Scientist: The target is a bacterial GNAT family N-acetyltransferase, or possibly one domain of it: MRYNQFNQPIGEGLEAFNLPPNPEVTVLNGQYCRLEKLSEHHIDDLYNHFSLDDDAPNWTYLSEEPVKDKDEFKQYINNQINSQDPYFMAIINQDTNEVLGEFSLLRINPNDASIEVGHIHFSNALKQTRIATDAHYLLASYVFETLGYRRYEWKCDDLNKPSMKSAKRLGFTYEGTFRQHKIYKTRNRNTAWFSMLDSEWPHIKQQYERWLSLSNFDINGQQFERLNIQ

The starting binder is a nanobody: EVQLVESGGGLVQPGGSLRLSCAASDYASNFGIMGWYRQAPGKGREFVAAILIRGRADYADSVKGRFTISRDNSKNTVYLQMNSLRAEDTAVYYCAAGRILPPGSTYWGQGTQVTVSS

Predicted starting complex, target first:
């Protein structure tokens, strides 16, 4: 504990801490997937997944309703391509080069060294796969190790129980729920807040790497051990 | 119908070496993952090594530093170089091939016996 000249307790000093830059990465290569900055050549694969009737539930907690028309979908993705915050990335199967989903870095705040992962839209083919976890591993590694952020956030509608479960599984710590935080789609959103800290990342990274090991899966793709950070 | 054919097994003394090969037939040959498993008498089948189509490999702890997996994608063939063999490496070695996504389309070889004894 340190004190100011008035004997008031103050936070630990960060005078030697170098503030991180904005995201600018175009490719991150992983064991099972790669991440690419979202661009026009990803549109066709994303359309083939996101326009399916059985993908419609994956839009529920996004700000948008399902986009079925190809030309409207191209415009929807082009708006994401042109955005710097959120900074969108496509998630690609390293074996097949098929684009399976997208997510973003957003609420990018270099001055506080805080950043969020969000706008997560995984196709049904991507959900609950080792490719999905590899995608999160790559993005968190970039955030903490390449950019040097201190705080990595995950937020969701508190009714989105699968997202809350994913956050906990991926090593995020629940911090609280903001009551009546937003209105979206003409309905209330209470927002659950989660975070991961730079001091926690070395341990969390080790657990991701252990879980993603080929030895953790049988040849049929069934995990022998669950990802268990806590 | 895809068939995986193992070869290279045999009898070897402790400290010796063997090289296993497994070739896939010419049918539907784009396997994202290939690997080796083994089964000793009275035991379950256990993971030995696996290699992705792009060459990244992983090993069971018990064989790290002694075994090397490699693949030749042009021949749909996976290899296991086994060095510094020990009695506990004695097992039937099975080749396997499949895809990371979608899972569950796995092909197995018939197995090849490796026996390590003096």

With each chain numbered sequentially, not by an antibody scheme, where do they meet?

Colleague: The binder's CDR2 lies against target Q31, Y32, Q94, D95 and the stretch from S213 to S215. Its CDR3 reaches target R130, I131 and N220, and its framework residues Y37 and W108 help cover target I219. These structures and all effects on binding are computed estimates, presumably reasonable but not measured.

Scientist: Each candidate is built on the best design so far, the reference, and compared with it. For I53K, which way does binding change?

Colleague: Predicted binding improves. In CDR2, I53 rests against target D95, whereas K53 only grazes it. Replacing a greasy side chain with a positive one beside an acid plausibly helps even without close packing. This candidate becomes the reference.

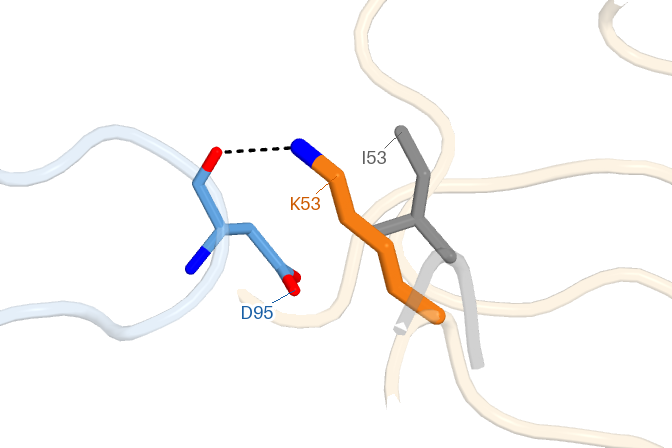
I53K beside target D95, with the old side chain gray, the new one orange and target residues blue. Each close-up shows one of several predicted models, with close polar atoms joined by dashes; a bond that most other predictions lack is treated as absent in the text.

Scientist: Is binding preserved, improved or reduced following L52I+I100V+G104D?

Colleague: Greatly reduced, in the prediction. L52 in CDR2 normally touches target Q31, Y32 and L214. In CDR3, I100 meets target Y32, R130 and I131, while G104 shares a backbone hydrogen bond with target N220. The candidate cannot be placed reliably, so its contacts are unknown. Reshaping two hydrophobic side chains or replacing the flexible glycine could be responsible, and none of the three is kept.

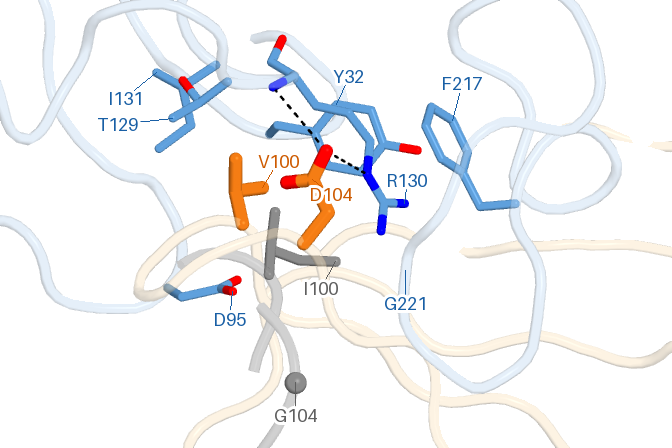
I100V and G104D, with target residues including Y32, R130, I131 and F217.

Scientist: In which direction does A50W push binding?

Colleague: Nowhere much; modelled binding stays put. A50 in CDR2 touches target L214, and tryptophan reaches target I219 as well. There seems to be room for the ring, but the added contact brings no clear benefit, so alanine stays.

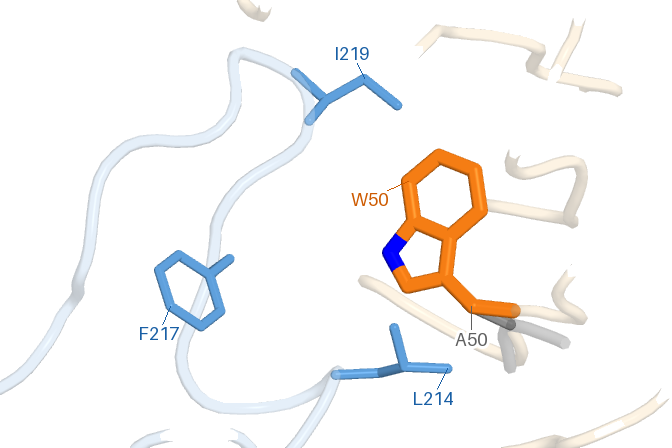
A50W with target L214, F217 and I219.

Scientist: For N30Y+R54H+A96L, what is the direction of any change?

Colleague: Predicted binding deteriorates sharply. In the reference, N30 in CDR1 brushes target D95 and T96, R54 in CDR2 leans on target Q94, and A96 in CDR3 sits against target I219. No dependable arrangement emerges for the candidate. Leucine might crowd the space around I219, but its effect cannot be separated from the other two. The reference stands.

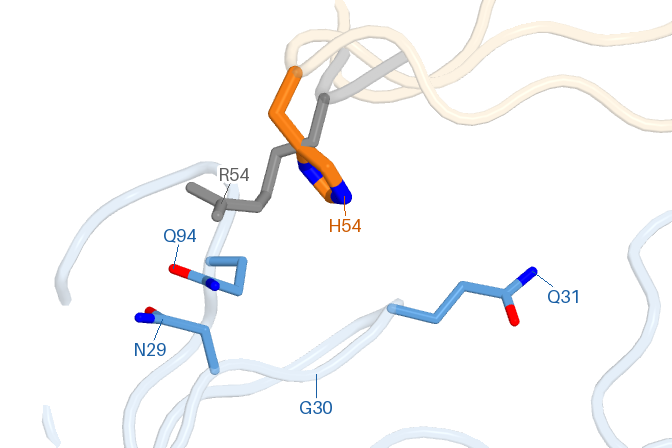
R54H with target N29, G30, Q31 and Q94.

Scientist: Does G104S alone preserve, improve or reduce binding?

Colleague: It is predicted to reduce it severely. Glycine's backbone bonds to that of target N220, while with serine the binder has no trustworthy placement. CDR3 may need a backbone shape or close approach that only glycine allows, which would also fit the earlier candidate containing G104D. Glycine stays.

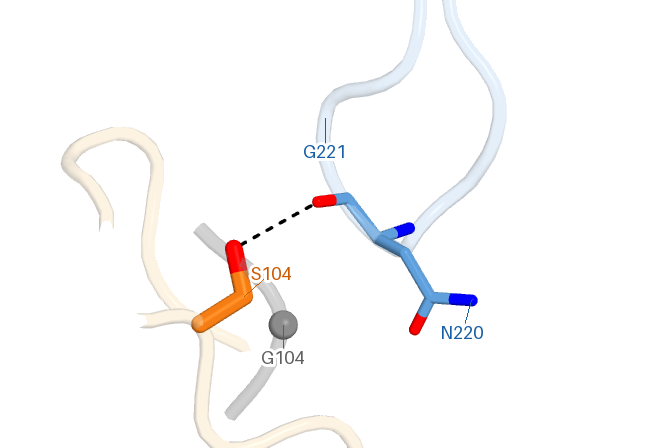
G104S with target N220 and G221.

Scientist: Which way does S29F push binding?

Colleague: Upward, by the prediction. Neither residue at this CDR1 position holds a steady contact with the target, but the interface shifts elsewhere. Binder I33 and F47 gain packing against target L214, and binder D58 against target S213. Meanwhile D58 loses its hydrogen bonds to target S215, and binder T106 loses its bond to the backbone of target I219. Phenylalanine may act indirectly by changing how the loops sit. S29F joins the reference.

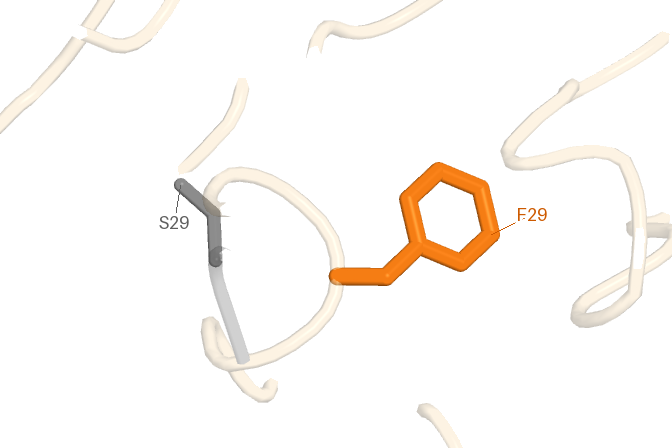
S29F, with the old binder laid onto the new pose and no target residue close enough to draw.

Scientist: For R56W, how does binding change, if at all?

Colleague: Computed binding deteriorates. Both side chains at this CDR2 position lie against target Q31, but with tryptophan, binder I33 loses contact with target L214 and binder I100 with target D95. The rigid ring may suit this polar patch less well than a flexible arginine. R56 stays.

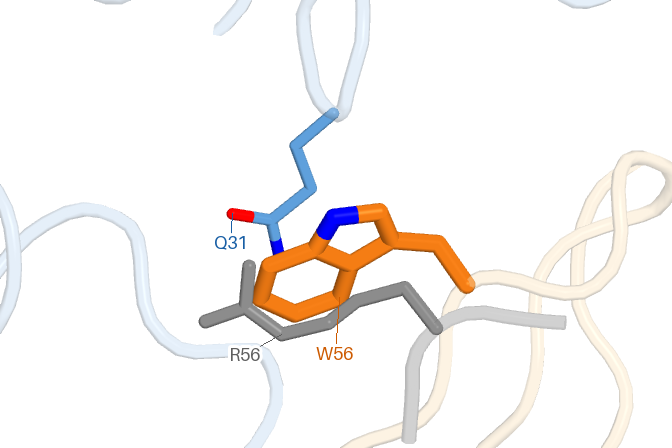
R56W beside target Q31.

Scientist: Is binding preserved, improved or reduced after R54D+Y59F+S105D?

Colleague: Improved, in the model. In CDR2, position 54 trades a faint touch on target N29 and Q94 for one on target G30, and position 59 skims target S215 either way. Position 105 in CDR3 has no lasting contact before or after.

The clearer changes are nearby. Binder R56 now hydrogen-bonds to the backbone of target N29 and lies against target G30, and binder D58 regains its bond to the backbone of target S215. Packing is lost between binder F47 and target L214, and between D58 and target S213. In the starting design, binder R54 is close to target R34, so reversing its charge may relieve repulsion, though no single substitution can take the credit. All three carry forward.

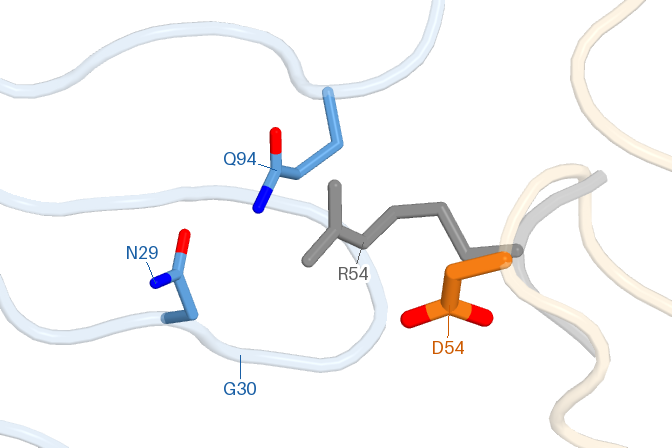
R54D with target N29, G30 and Q94.

Scientist: In which direction does M34L move binding?

Colleague: Predicted binding goes up. Neither methionine nor leucine at this CDR1 position steadily touches the target, and neighbouring binder I33 loses its contact with target I219. The contacts do not explain the gain. This position usually faces into a nanobody's core, so better internal packing is one possibility. M34L enters the reference.

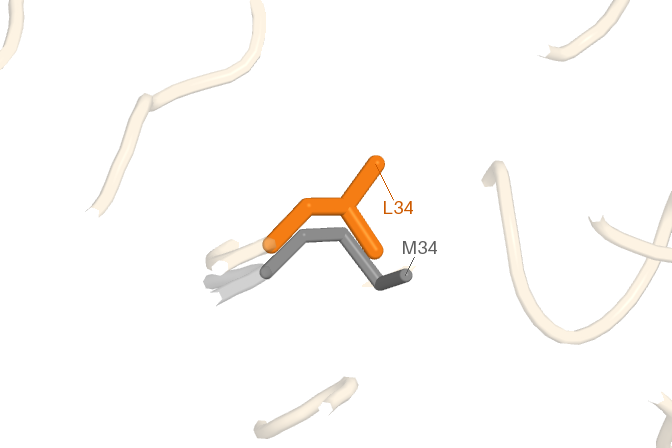
M34L, with no target residue near enough to draw.

Scientist: For R56P, which way does binding go?

Colleague: It is expected to deteriorate. Arginine bonds to the backbone of target N29 and lies along target G30 and Q31. Proline gives that up for a glancing touch on target L214, and a new contact between binder R99 and target D95 does not compensate. Together with R56W, this suggests that arginine's flexible reach and polar tip matter here. The reference is unchanged.

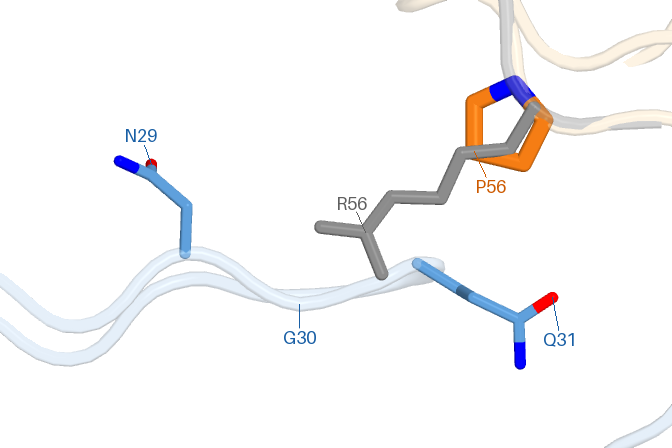
R56P with target N29, G30 and Q31.

Scientist: Following L52Q+R56T+L101Y, is binding preserved, improved or reduced?

Colleague: The prediction is a large reduction. In the reference, L52 touches target Q31, Y32 and L214, R56 holds the target's N29 to Q31 stretch, and L101 in CDR3 rests on target T129 and I131. The candidate's position is too uncertain to assign contacts. Added polarity at 52, shorter reach at 56 or extra bulk at 101 could each contribute. None is kept.

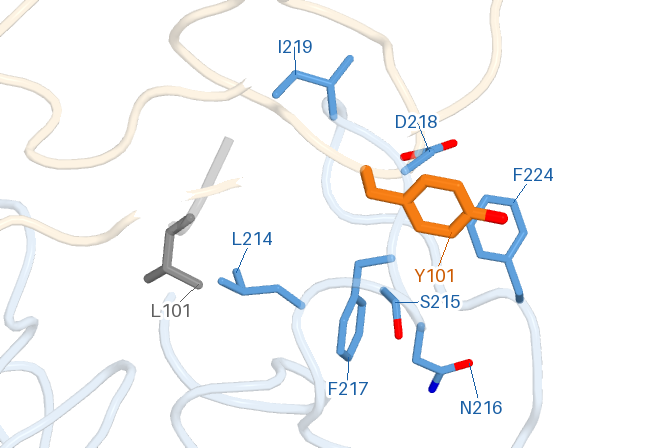
L101Y, with the variant laid onto the earlier design's pose and target residues including L214, S215, I219 and F224.

Scientist: Where does G32L push binding?

Colleague: Downward, as modelled. This CDR1 position keeps its backbone hydrogen bond to target D95, and leucine adds packing against target Y32, Q94 and D95. Binder R99 also gains contact with D95, and binder G104 and T106 bond to the backbones of target N220 and I219, respectively. However, binder L52 loses target Y32, and binder I100 loses both its packing and its backbone bond to D95. Leucine seems to displace contacts worth more than those it adds, so glycine stays.

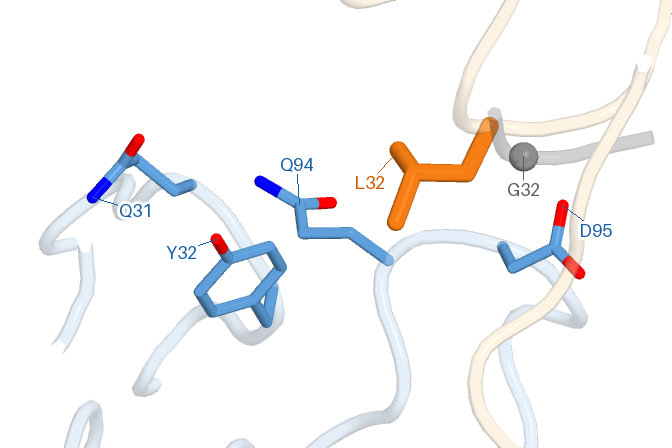
G32L with target Q31, Y32, Q94 and D95.

Scientist: For F31R, what is the direction of any change?

Colleague: Predicted binding deteriorates. Either residue at this CDR1 position only brushes target D95, so the contacts offer no explanation. The aromatic ring may support the loop, and a positive charge near D95 is apparently not enough in itself. F31 stays.

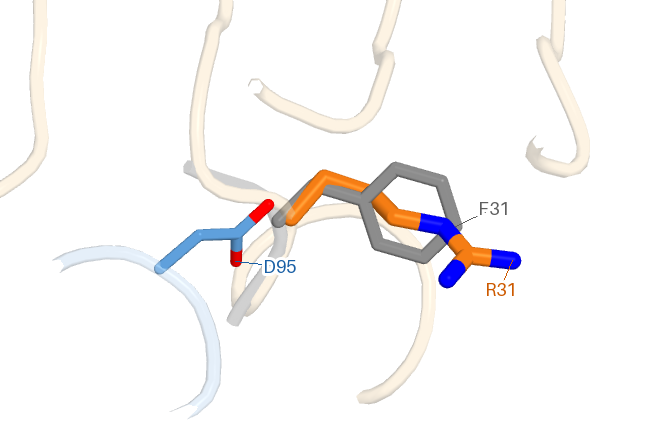
F31R beside target D95.

Scientist: Does L101M preserve, improve or reduce binding?

Colleague: Computed binding is roughly preserved. Methionine keeps leucine's contacts with target T129 and I131 and extends to target L100 and A125. This patch seems to accept either hydrophobic chain without rewarding the extra reach. The reference keeps leucine.

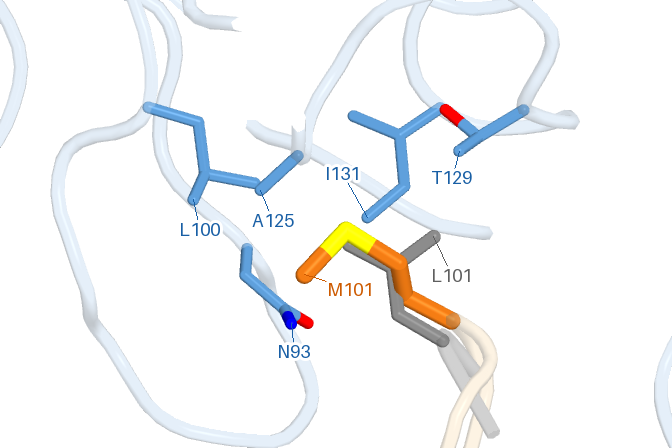
L101M with target N93, L100, A125, T129 and I131.

Scientist: In which direction does F31Y push binding?

Colleague: Neither way; predicted binding stays about level. Tyrosine, like phenylalanine, makes only marginal contact with target D95. Set beside F31R, that suggests the ring matters and the hydroxyl adds little. Phenylalanine stays.

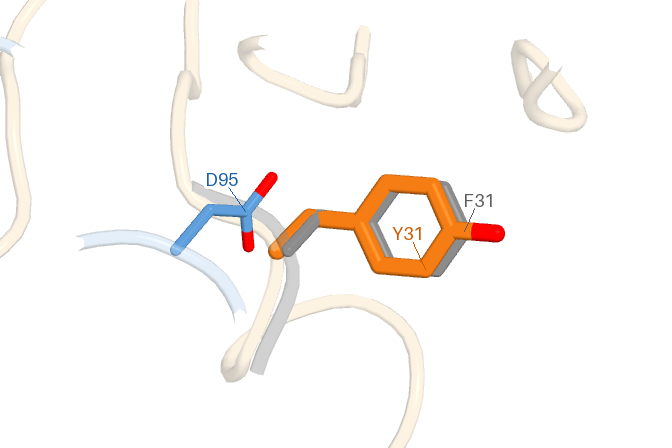
F31Y beside target D95.

Scientist: Which design is best overall?

Colleague: The one carrying S29F+M34L+I53K+R54D+Y59F+S105D. It is predicted to bind far better than the start, with a confidently modelled interface. Its sequence is: EVQLVESGGGLVQPGGSLRLSCAASDYAFNFGILGWYRQAPGKGREFVAAILKDGRADFADSVKGRFTISRDNSKNTVYLQMNSLRAEDTAVYYCAAGRILPPGDTYWGQGTQVTVSS

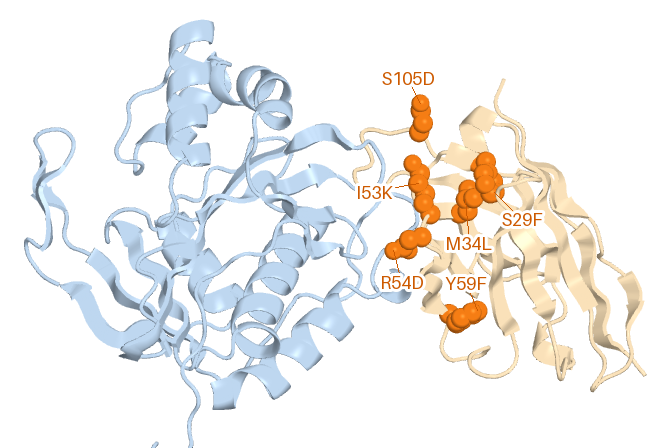
The whole final complex, with the target pale blue, the binder pale orange and side chains that differ from the start as orange spheres.

Scientist: What does this target want from a binder?

Colleague: The predictions favor hydrophobic cover over three patches. Binder I33, A50 and L52 cover target L214. Binder Y37, T106 and W108 surround target I219. Binder I100 and L101 meet target I131, with methionine about as good at 101.

Around those patches, they favor well-placed polar partners. In the best design, target D95 forms salt bridges with binder K53 and R99 and takes hydrogen bonds from the backbones of binder G32 and I100. Binder R56 reaches the backbone of target N29, and binder D58 bonds along target S213 to S215. With little or no direct contact, the binder does best with phenylalanine at 29, an aromatic ring at 31, leucine at 34, and D54, F59 and D105 as a set.

The predictions disfavor the replacements tried for binder G32 and G104, tryptophan or proline at 56, and arginine at 31. Changes at binder 52, 96 and 100 call for caution, though they appear only in combinations. Extra contact alone is a poor guide, since the larger side chains at 32, 50 and 101 bring no predicted gain even when they touch more of the target.